Student: The target is the lactose/cellobiose-specific IIB subunit of a PTS system from Anaerococcus.

Target sequence: MKVIVACANGAGTSLMMMNKIKQAFKELDYKGKLDISHCSLSEGKSTGRNADVIFCAINFTKDFDALKSKGVEIIGMKNILSKDEAIEKIKEHNLLEK

Starting nanobody: QVQLQESGGGLVQPGGSLRLSCAASGFTLREYFMSWVRQAPGEGREWVSYIDVEEDEAYYARSVKGRFTIARDNVKNTLYLLMDSLKSDDTAVYYCARIDLERGLEYGGVHWGQGTQVTVSS

In silico complex, binder last:
Amino acid sequence: MKVIVACANGAGTSLMMMNKIKQAFKELDYKGKLDISHCSLSEGKSTGRNADVIFCAINFTKDFDALKSKGVEIIGMKNILSKDEAIEKIKEHNLLEK
Amino acid sequence: QVQLQESGGGLVQPGGSLRLSCAASGFTLREYFMSWVRQAPGEGREWVSYIDVEEDEAYYARSVKGRFTIARDNVKNTLYLLMDSLKSDDTAVYYCARIDLERGLEYGGVHWGQGTQVTVSS
Repeated sequence: MKVIVACANGAGTSLMMMNKIKQAFKELDYKGKLDISHCSLSEGKSTGRNADVIFCAINFTKDFDALKSKGVEIIGMKNILSKDEAIEKIKEHNLLEK
Repeated sequence: QVQLQESGGGLVQPGGSLRLSCAASGFTLREYFMSWVRQAPGEGREWVSYIDVEEDEAYYARSVKGRFTIARDNVKNTLYLLMDSLKSDDTAVYYCARIDLERGLEYGGVHWGQGTQVTVSS
């Protein structure tokens, strides 16, 4: 499964968000191959068609509507640094089955 | 009132070592994601390292991994950056940063210190 984590902040927050999401998949004992990367919002919009899933802050989910229409799962988070919220989103979107 | 005060910078020769300190006041340092960011003359800010709140794990940029160590002292409410094997490319102002999601959503506020100069002379 190819996952992109997109964030606008410049203090390393996309990496922090990605690491929380990795921790969430590990805690859920995901059995598949996780190919996860992080980038800016504009990079995610331009390159995201190759991803199965894009995580971003919930306020930016509509920025990815074009990719959603092409079958990319778009997942918004209210607290981008919350492992518990990442776990909830992974379950809610059935990502463990991919 | 949130304050971050960096210190411990200075002039060192290549291969030398420094320890930077970031004294935090107005909040409990252990409760926040804390980051070191640097800015070389004429360059943008470059993320260096951060320390996770929940897992107490440290992460590093590839350019500093194996040479720098981030640590915190919760009793002194102080974040550290231990820098070894310094190179001329490490010359920069080093900033301590607190990630403050309470003031921003995905644009999340960052509370910056004033910076401390590190100069590695060849």

Every structure and outcome here is a computed prediction, with no binding measured.

The first candidate swaps the binder's glycine 108 to proline, at a CDR3 position with no consistent target contact. What happens?

Tutor: Predicted affinity rises, and this becomes the parent, the design that later swaps build on and are compared with. Pro108 rests against target Ile80. Its ring probably adds hydrophobic contact and may stiffen the loop.

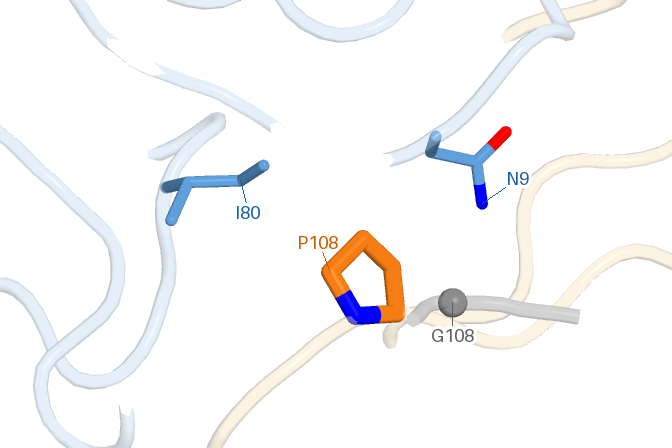
Glycine 108 to proline, with the old residue gray, the new one orange, and target Asn9 and Ile80 blue. Throughout, dashed lines are the polar contacts of just the one model drawn; the description keeps to bonds found in a majority of the models.

Student: Now take phenylalanine 33 to tyrosine in CDR1, with arginine 103 to asparagine, glutamate 106 to tyrosine and tyrosine 107 to glutamate in CDR3. On the target, Phe33 touches Met16, Lys20 and Leu81, Glu106 touches Asn59, and Tyr107 touches Ala8 and Phe60. Arg103 has no regular partner.

Tutor: This candidate underperforms in silico, so the parent stays. The binder cannot be placed reliably, which leaves no new contacts to show which swap is responsible.

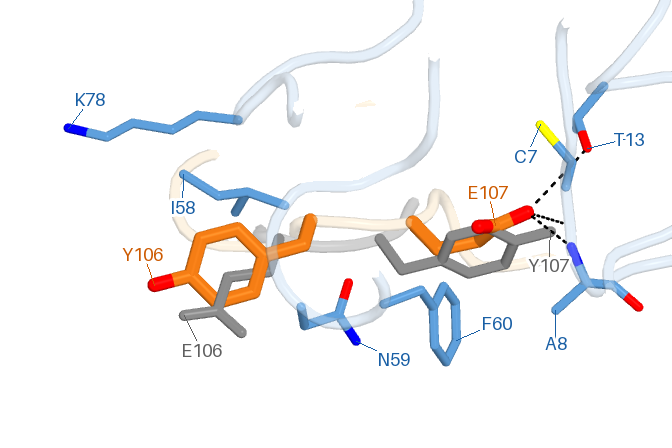
Tyrosine 107 to glutamate and glutamate 106 to tyrosine, with target Ala8, Asn59 and Phe60.

Student: What about tyrosine 107 to arginine and valine 110 to lysine in CDR3? Tyr107 lies against target Ala8 and Phe60, and Val110 against target Ala11.

Tutor: The pair is predicted to weaken binding and is dropped. The binding mode is uncertain, but two positive charges may be a poor match for these nonpolar partners.

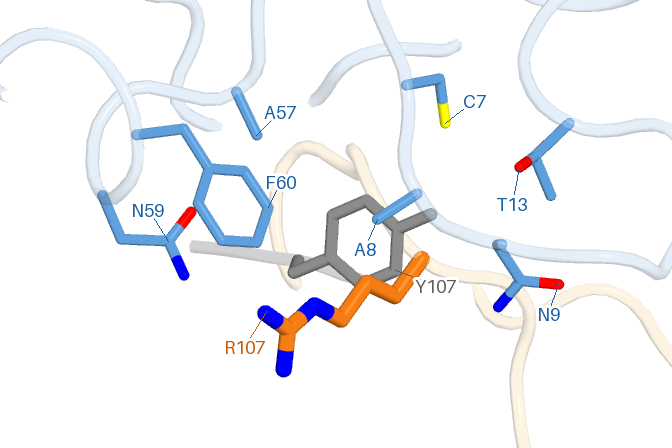
Tyrosine 107 to arginine, overlaid on the parent's pose, with target Ala8 and Phe60.

Student: In CDR1, Ser35 hydrogen-bonds to the backbone of target Ala11. In CDR2, Tyr50 covers Leu15 and Met16 on a target helix and hydrogen-bonds to its Asn19. How do serine 35 to tyrosine and tyrosine 50 to glycine fare?

Tutor: Predicted affinity falls sharply, and neither is kept. No dependable complex emerges. Plausibly one swap crowds a tight spot while the other uncovers the helix.

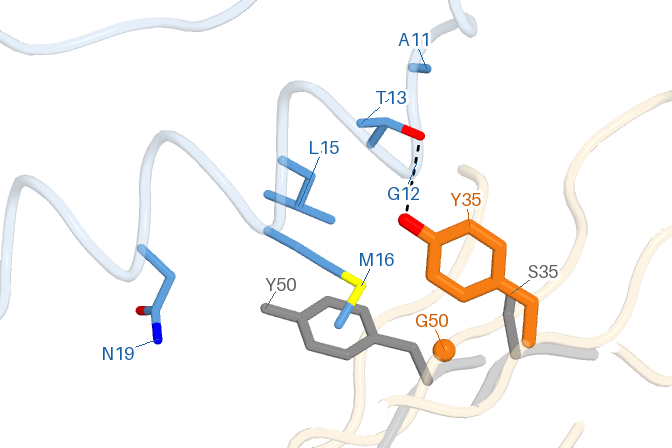
Serine 35 to tyrosine and tyrosine 50 to glycine, with target Ala11, Leu15, Met16 and Asn19.

Student: And leucine 101 to alanine with leucine 105 to glycine, in CDR3? Leu101 touches target Leu81, while Leu105 makes no lasting contact.

Tutor: Together they are predicted to strengthen binding, giving a new parent. Ala101 still touches target Leu81 and forms a backbone hydrogen bond with target Ile80. The Gly105 backbone bonds to target Asn59, which binder Glu106 leaves, and Pro108 reaches target Ala8. Smaller side chains seem to let the loop's backbone approach the target.

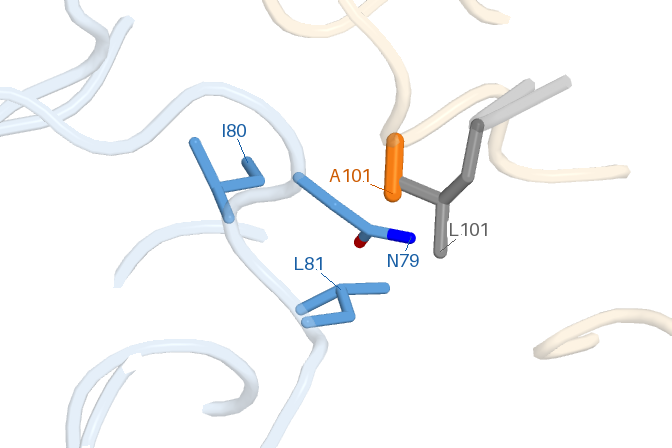
Leucine 101 to alanine, with the earlier binder overlaid on the new pose, beside target Asn79, Ile80 and Leu81.

Student: Next come aspartate 56 to glycine in CDR2, and isoleucine 99 to valine, tyrosine 107 to glutamate and valine 110 to isoleucine in CDR3. Asp56 has no stable partner. On the target, Ile99 touches Thr13, Met16 and Leu81, Tyr107 now touches Ala57, and Val110 touches Ala11.

Tutor: The set is predicted to be neutral and is not adopted. Glu107 meets target Cys7, Ala8, Leu41 and Phe60 and bonds to the Ala8 backbone. However, Val99 misses target Leu81, and Ala101 loses its bond to target Ile80. Gains and losses may cancel.

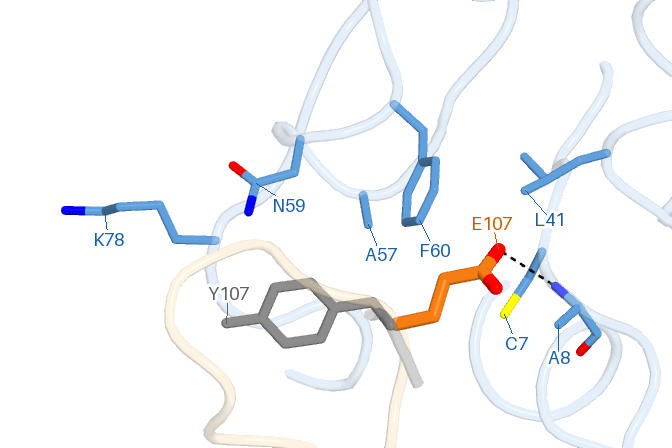
Tyrosine 107 to glutamate, with target Cys7, Ala8, Leu41 and Phe60.

Student: Suppose CDR3 takes glutamate 102 to arginine, glutamate 106 to tyrosine, glycine 109 to glutamate and valine 110 to isoleucine. Glu102 touches target Asn79 and Val110 target Ala11; the others have no settled contacts.

Tutor: This candidate outperforms the parent in silico and replaces it. Tyr106 lies against target Asn59 and Phe60, and Ile110 spans target Gly10 and Ala11. Gly105 pairs its backbone with those of target Asn59 and Lys78, although the bond from Ala101 to target Ile80 goes. Arg102 and Glu109 engage nothing consistently, so the added packing and backbone pairing are plausible causes, but no swap is isolated.

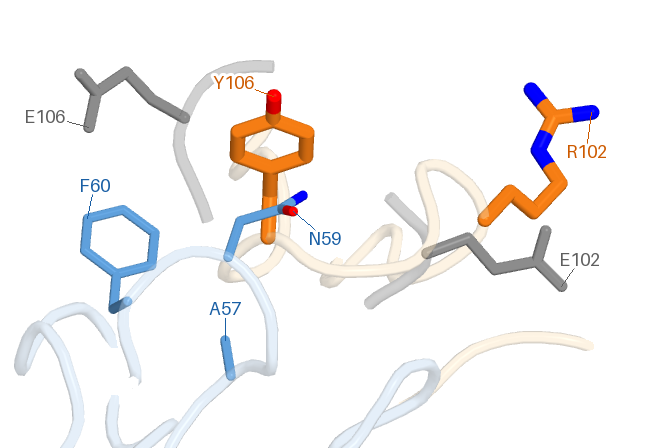
Glutamate 106 to tyrosine and glutamate 102 to arginine, with the earlier binder overlaid on the new pose, and target Ala57, Asn59 and Phe60.

Student: What follows from serine 35 to methionine and isoleucine 99 to tyrosine? Ser35 touches and bonds to target Ala11, and Ile99 meets target Thr13 and Met16.

Tutor: They are predicted to be strongly deleterious and are discarded. Both new side chains touch target Met16, and Tyr99 trades target Thr13 for Leu81. Target Ala11 loses the serine's bond and its contacts with the binder's framework residues Val37 and Trp47. The extra bulk probably pushes that target loop out of its seat.

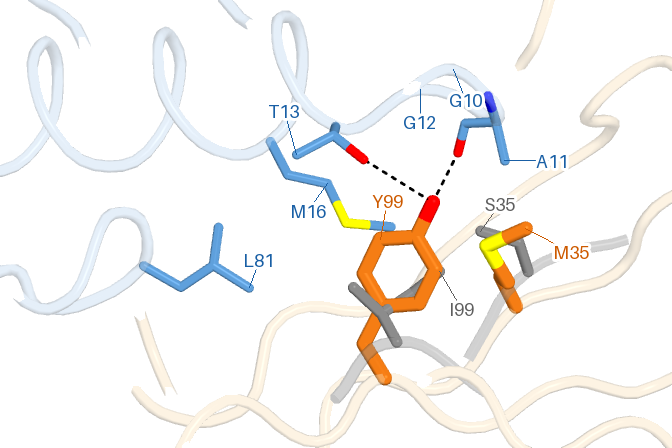
Isoleucine 99 to tyrosine and serine 35 to methionine, with target Ala11, Thr13, Met16 and Leu81.

Student: Consider tyrosine 59 to leucine in CDR2, with tyrosine 106 to methionine, tyrosine 107 to phenylalanine and isoleucine 110 to phenylalanine. On the target, Tyr59 touches Asn19 and bonds to Gln23, Tyr106 touches Asn59 and Phe60, and Ile110 touches Gly10 and Ala11. Tyr107 now nestles by target Cys7, Leu41 and Phe60, bonding to the backbones of Ala6 and Ala57.

Tutor: Predicted affinity drops steeply, so the parent stands. With no trustworthy pose, lost hydroxyl bonds and crowding near target Ala11 are only possible explanations.

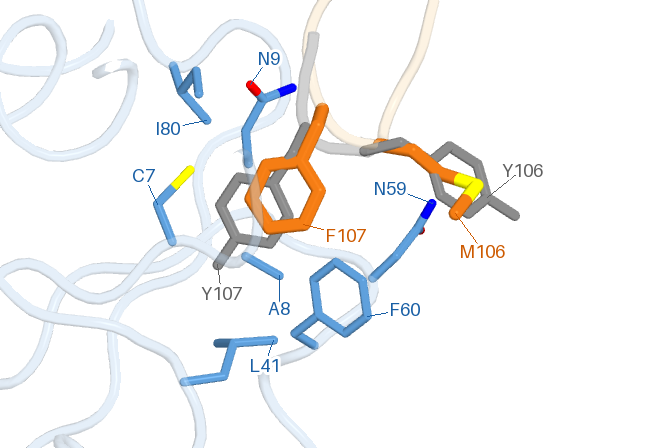
Tyrosine 107 to phenylalanine and tyrosine 106 to methionine, with target Cys7, Leu41, Asn59 and Phe60.

Student: How about phenylalanine 33 to tyrosine with CDR3's glycine 104 to aspartate, tyrosine 106 to serine and tyrosine 107 to glutamate? Phe33 touches target Met16 and Leu81, Gly104 grazes target Asn59 and Lys78, and both tyrosines sit as just described.

Tutor: Predicted affinity is essentially unchanged, and the parent remains. Tyr33 adds a hydrogen bond to target Lys20, and Glu107 bonds to the backbones of target Ala8 and Asn9. Asp104 and Ser106 only skim the surface. The new bonds may offset the lost aromatic packing.

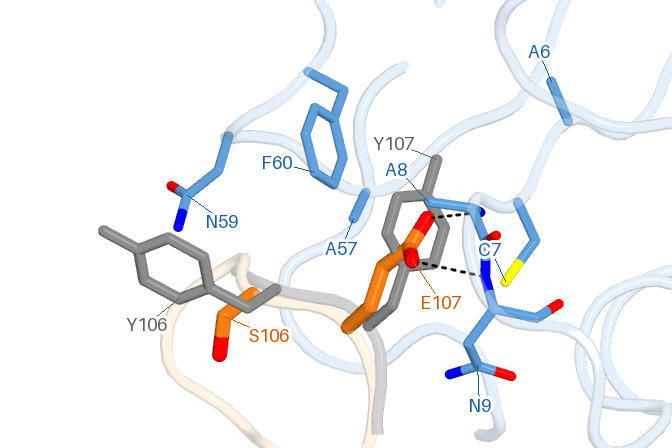
Tyrosine 107 to glutamate and tyrosine 106 to serine, with target Ala8, Asn9, Asn59 and Phe60.

Student: Another candidate has tyrosine 50 to methionine and alanine 101 to threonine. Tyr50 contacts target Leu15, Met16 and Asn19, and Ala101 contacts target Leu81.

Tutor: It underperforms badly in silico and is set aside. Its placement is unresolved. Methionine lacks tyrosine's ring and hydroxyl, and branched threonine might crowd the loop, so either could contribute.

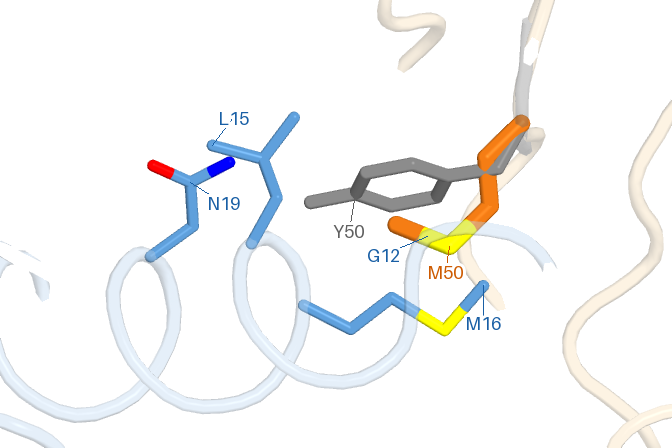
Tyrosine 50 to methionine, overlaid on the parent's pose, with target Leu15, Met16 and Asn19.

Student: What does serine 35 to arginine do alone, where the serine touches and bonds to target Ala11?

Tutor: It is predicted to weaken binding greatly, so serine stays. Arg35 keeps the bond and even reaches target Met16. But Val37 loses target Ala11, Ile99 loses target Thr13, and Gly105 loses its backbone pairing with target Asn59. As with tyrosine and methionine here, size looks like the problem: a long side chain can keep its own bond while unsettling its neighbours.

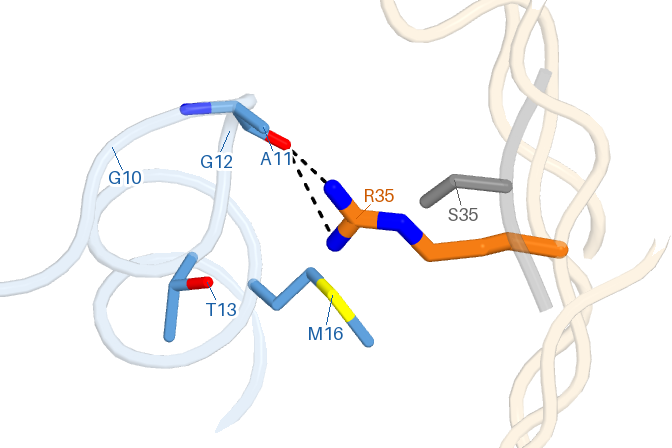
Serine 35 to arginine, with target Ala11, Thr13 and Met16.

Student: And tyrosine 50 to tryptophan with aspartate 52 to lysine, in CDR2? Tyr50 lies along target Leu15, Met16 and Asn19, and Asp52 forms a salt bridge with target Lys20.

Tutor: The pair is predicted to be highly deleterious and is left behind. There is no reliable structure, but Lys52 would be expected to repel target Lys20, and tryptophan may not fit the tyrosine's place.

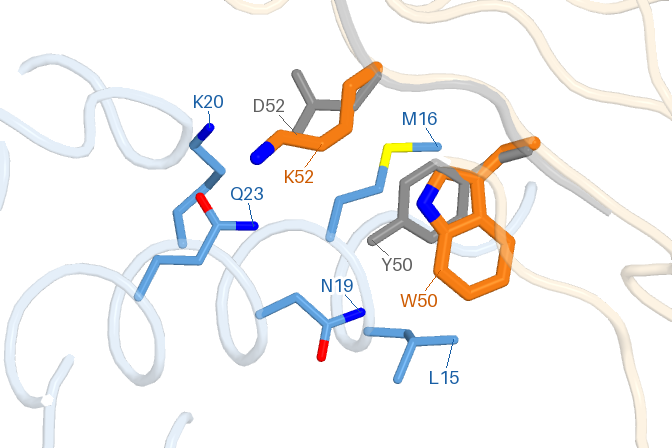
Tyrosine 50 to tryptophan and aspartate 52 to lysine, overlaid on the parent's pose, with target Met16, Asn19 and Lys20.

Student: What if aspartate 56 to glycine and tyrosine 107 to glutamate come by themselves? Asp56 still lacks a partner, while Tyr107 sits by target Cys7, Leu41 and Phe60, bonding to Ala6 and Ala57.

Tutor: They are predicted to be beneficial, and this is the new parent. Glu107 touches target Cys7, Ala8, Leu41 and Phe60 and bonds to the Ala8 backbone, whose amide may suit a carboxylate. Gly56 has no persistent contact, but binder Glu57 gains a bond to target Gln23 as binder Glu54 loses its salt bridge to target Lys20. Either swap could be responsible. Both appeared in an earlier neutral set, so context seems to matter.

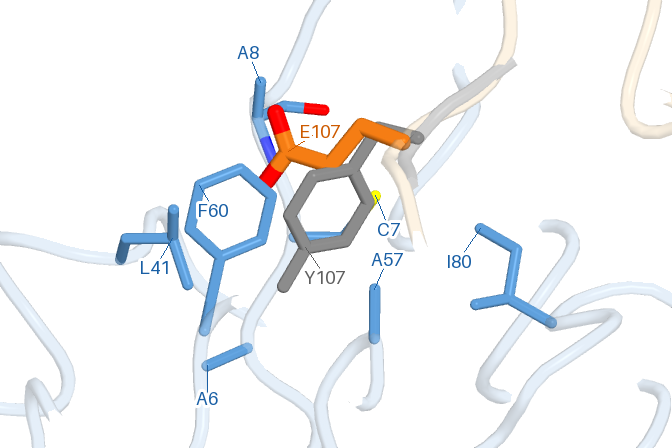
Tyrosine 107 to glutamate, with target Ala6, Cys7, Ala8, Leu41 and Phe60.

Student: Take tyrosine 59 to asparagine, alanine 101 to histidine, glycine 105 to tyrosine and isoleucine 110 to tryptophan. On the target, Tyr59 touches Asn19, Ala101 touches Leu81, Gly105 bonds to Asn59 and Lys78, and Ile110 covers Gly10 and Ala11.

Tutor: There is a large fall in predicted affinity, and none carries forward. Tyr105 loses the backbone bonds. Trp110 touches target Ala11 and Met16, while binder Ser35 and Val37 lose hold of that alanine. Bulk probably disrupts both close fits.

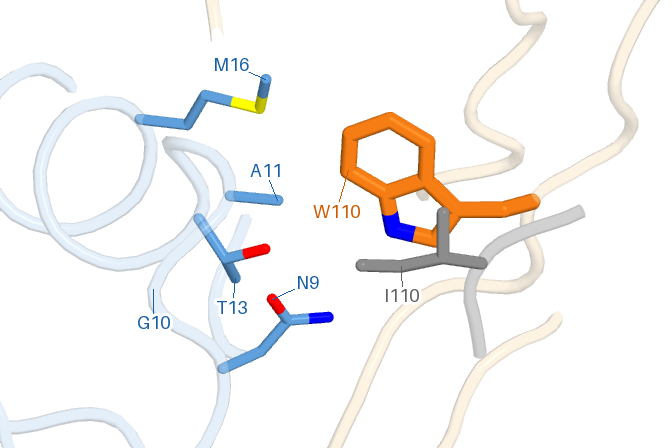
Isoleucine 110 to tryptophan, with target Gly10, Ala11 and Met16.

Student: What of phenylalanine 33 to leucine, isoleucine 99 to phenylalanine, glycine 105 to leucine and isoleucine 110 to valine? Phe33 touches target Met16 and Leu81, Ile99 touches target Thr13 and Met16, and the other two sit as before.

Tutor: This candidate underperforms by a wide margin in silico, leaving the parent in place. Leu33 misses target Leu81, and Leu105 disengages. Phe99 meets target Ala11, which binder Ser35 and Val37 lose and Val110 merely brushes. The pattern again suggests crowding at positions 99 and 105.

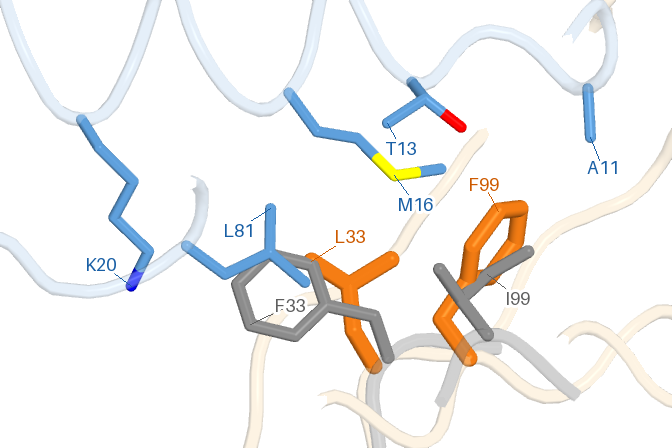
Isoleucine 99 to phenylalanine and phenylalanine 33 to leucine, with target Ala11, Thr13, Met16 and Leu81.

Student: And tyrosine 50 to phenylalanine with glycine 104 to asparagine? Tyr50 covers target Leu15 and Met16 and bonds to Asn19, while Gly104 grazes target Asn59 and Lys78.

Tutor: These are predicted to weaken binding severely and are not kept. Phe50 retains only target Met16, and Gly105 loses a bond to target Asn59. Since position 104 accepted aspartate in a neutral candidate, the missing hydroxyl is the likelier cause, though it is not isolated.

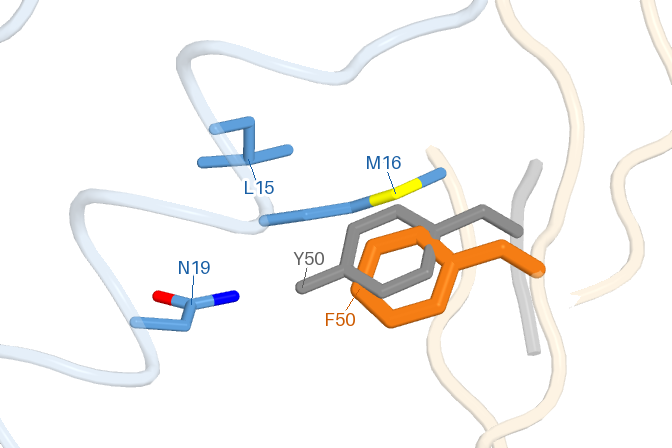
Tyrosine 50 to phenylalanine, with target Leu15, Met16 and Asn19.

Student: Which design comes out best overall?

Tutor: The current parent, which far outperforms the starting nanobody in silico and has a confidently modelled interface. It carries Gly56, Ala101, Arg102, Gly105, Tyr106, Glu107, Pro108, Glu109 and Ile110.

Its sequence: QVQLQESGGGLVQPGGSLRLSCAASGFTLREYFMSWVRQAPGEGREWVSYIDVEEGEAYYARSVKGRFTIARDNVKNTLYLLMDSLKSDDTAVYYCARIDARRGGYEPEIHWGQGTQVTVSS

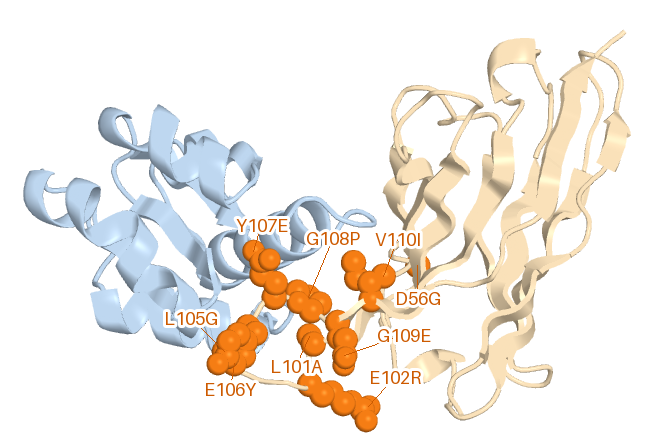
The whole final complex, with the target pale blue, the binder pale orange and side chains that differ from the start as orange spheres.

Student: So what does this target want from a binder?

Tutor: The predictions favor a snug seat for target Ala11: a small hydrogen-bonding Ser35, with hydrophobic Val37, Trp47, Ile110 and Trp112 around it. Along the target helix, they favor Tyr50's ring and hydroxyl against Leu15, Met16 and Asn19. Binder Phe33 and Ile99 add nonpolar cover for target Met16, while acidic Asp52 and Glu57 face target Lys20.

In CDR3, they favor small residues at 101 and 105, apparently letting the backbone pair with target Asn59 and Lys78, and proline at 108 against target Ile80. Binder Tyr106 and Glu107 both meet target Phe60, though these positions look more adaptable.

They argue against bulk at binder positions 35, 99 and 105, aromatic or positive side chains at 110, a positive charge at 52, and replacing Tyr50. Most of that is inferred from combined swaps; only proline at 108 and arginine at 35 were assessed alone.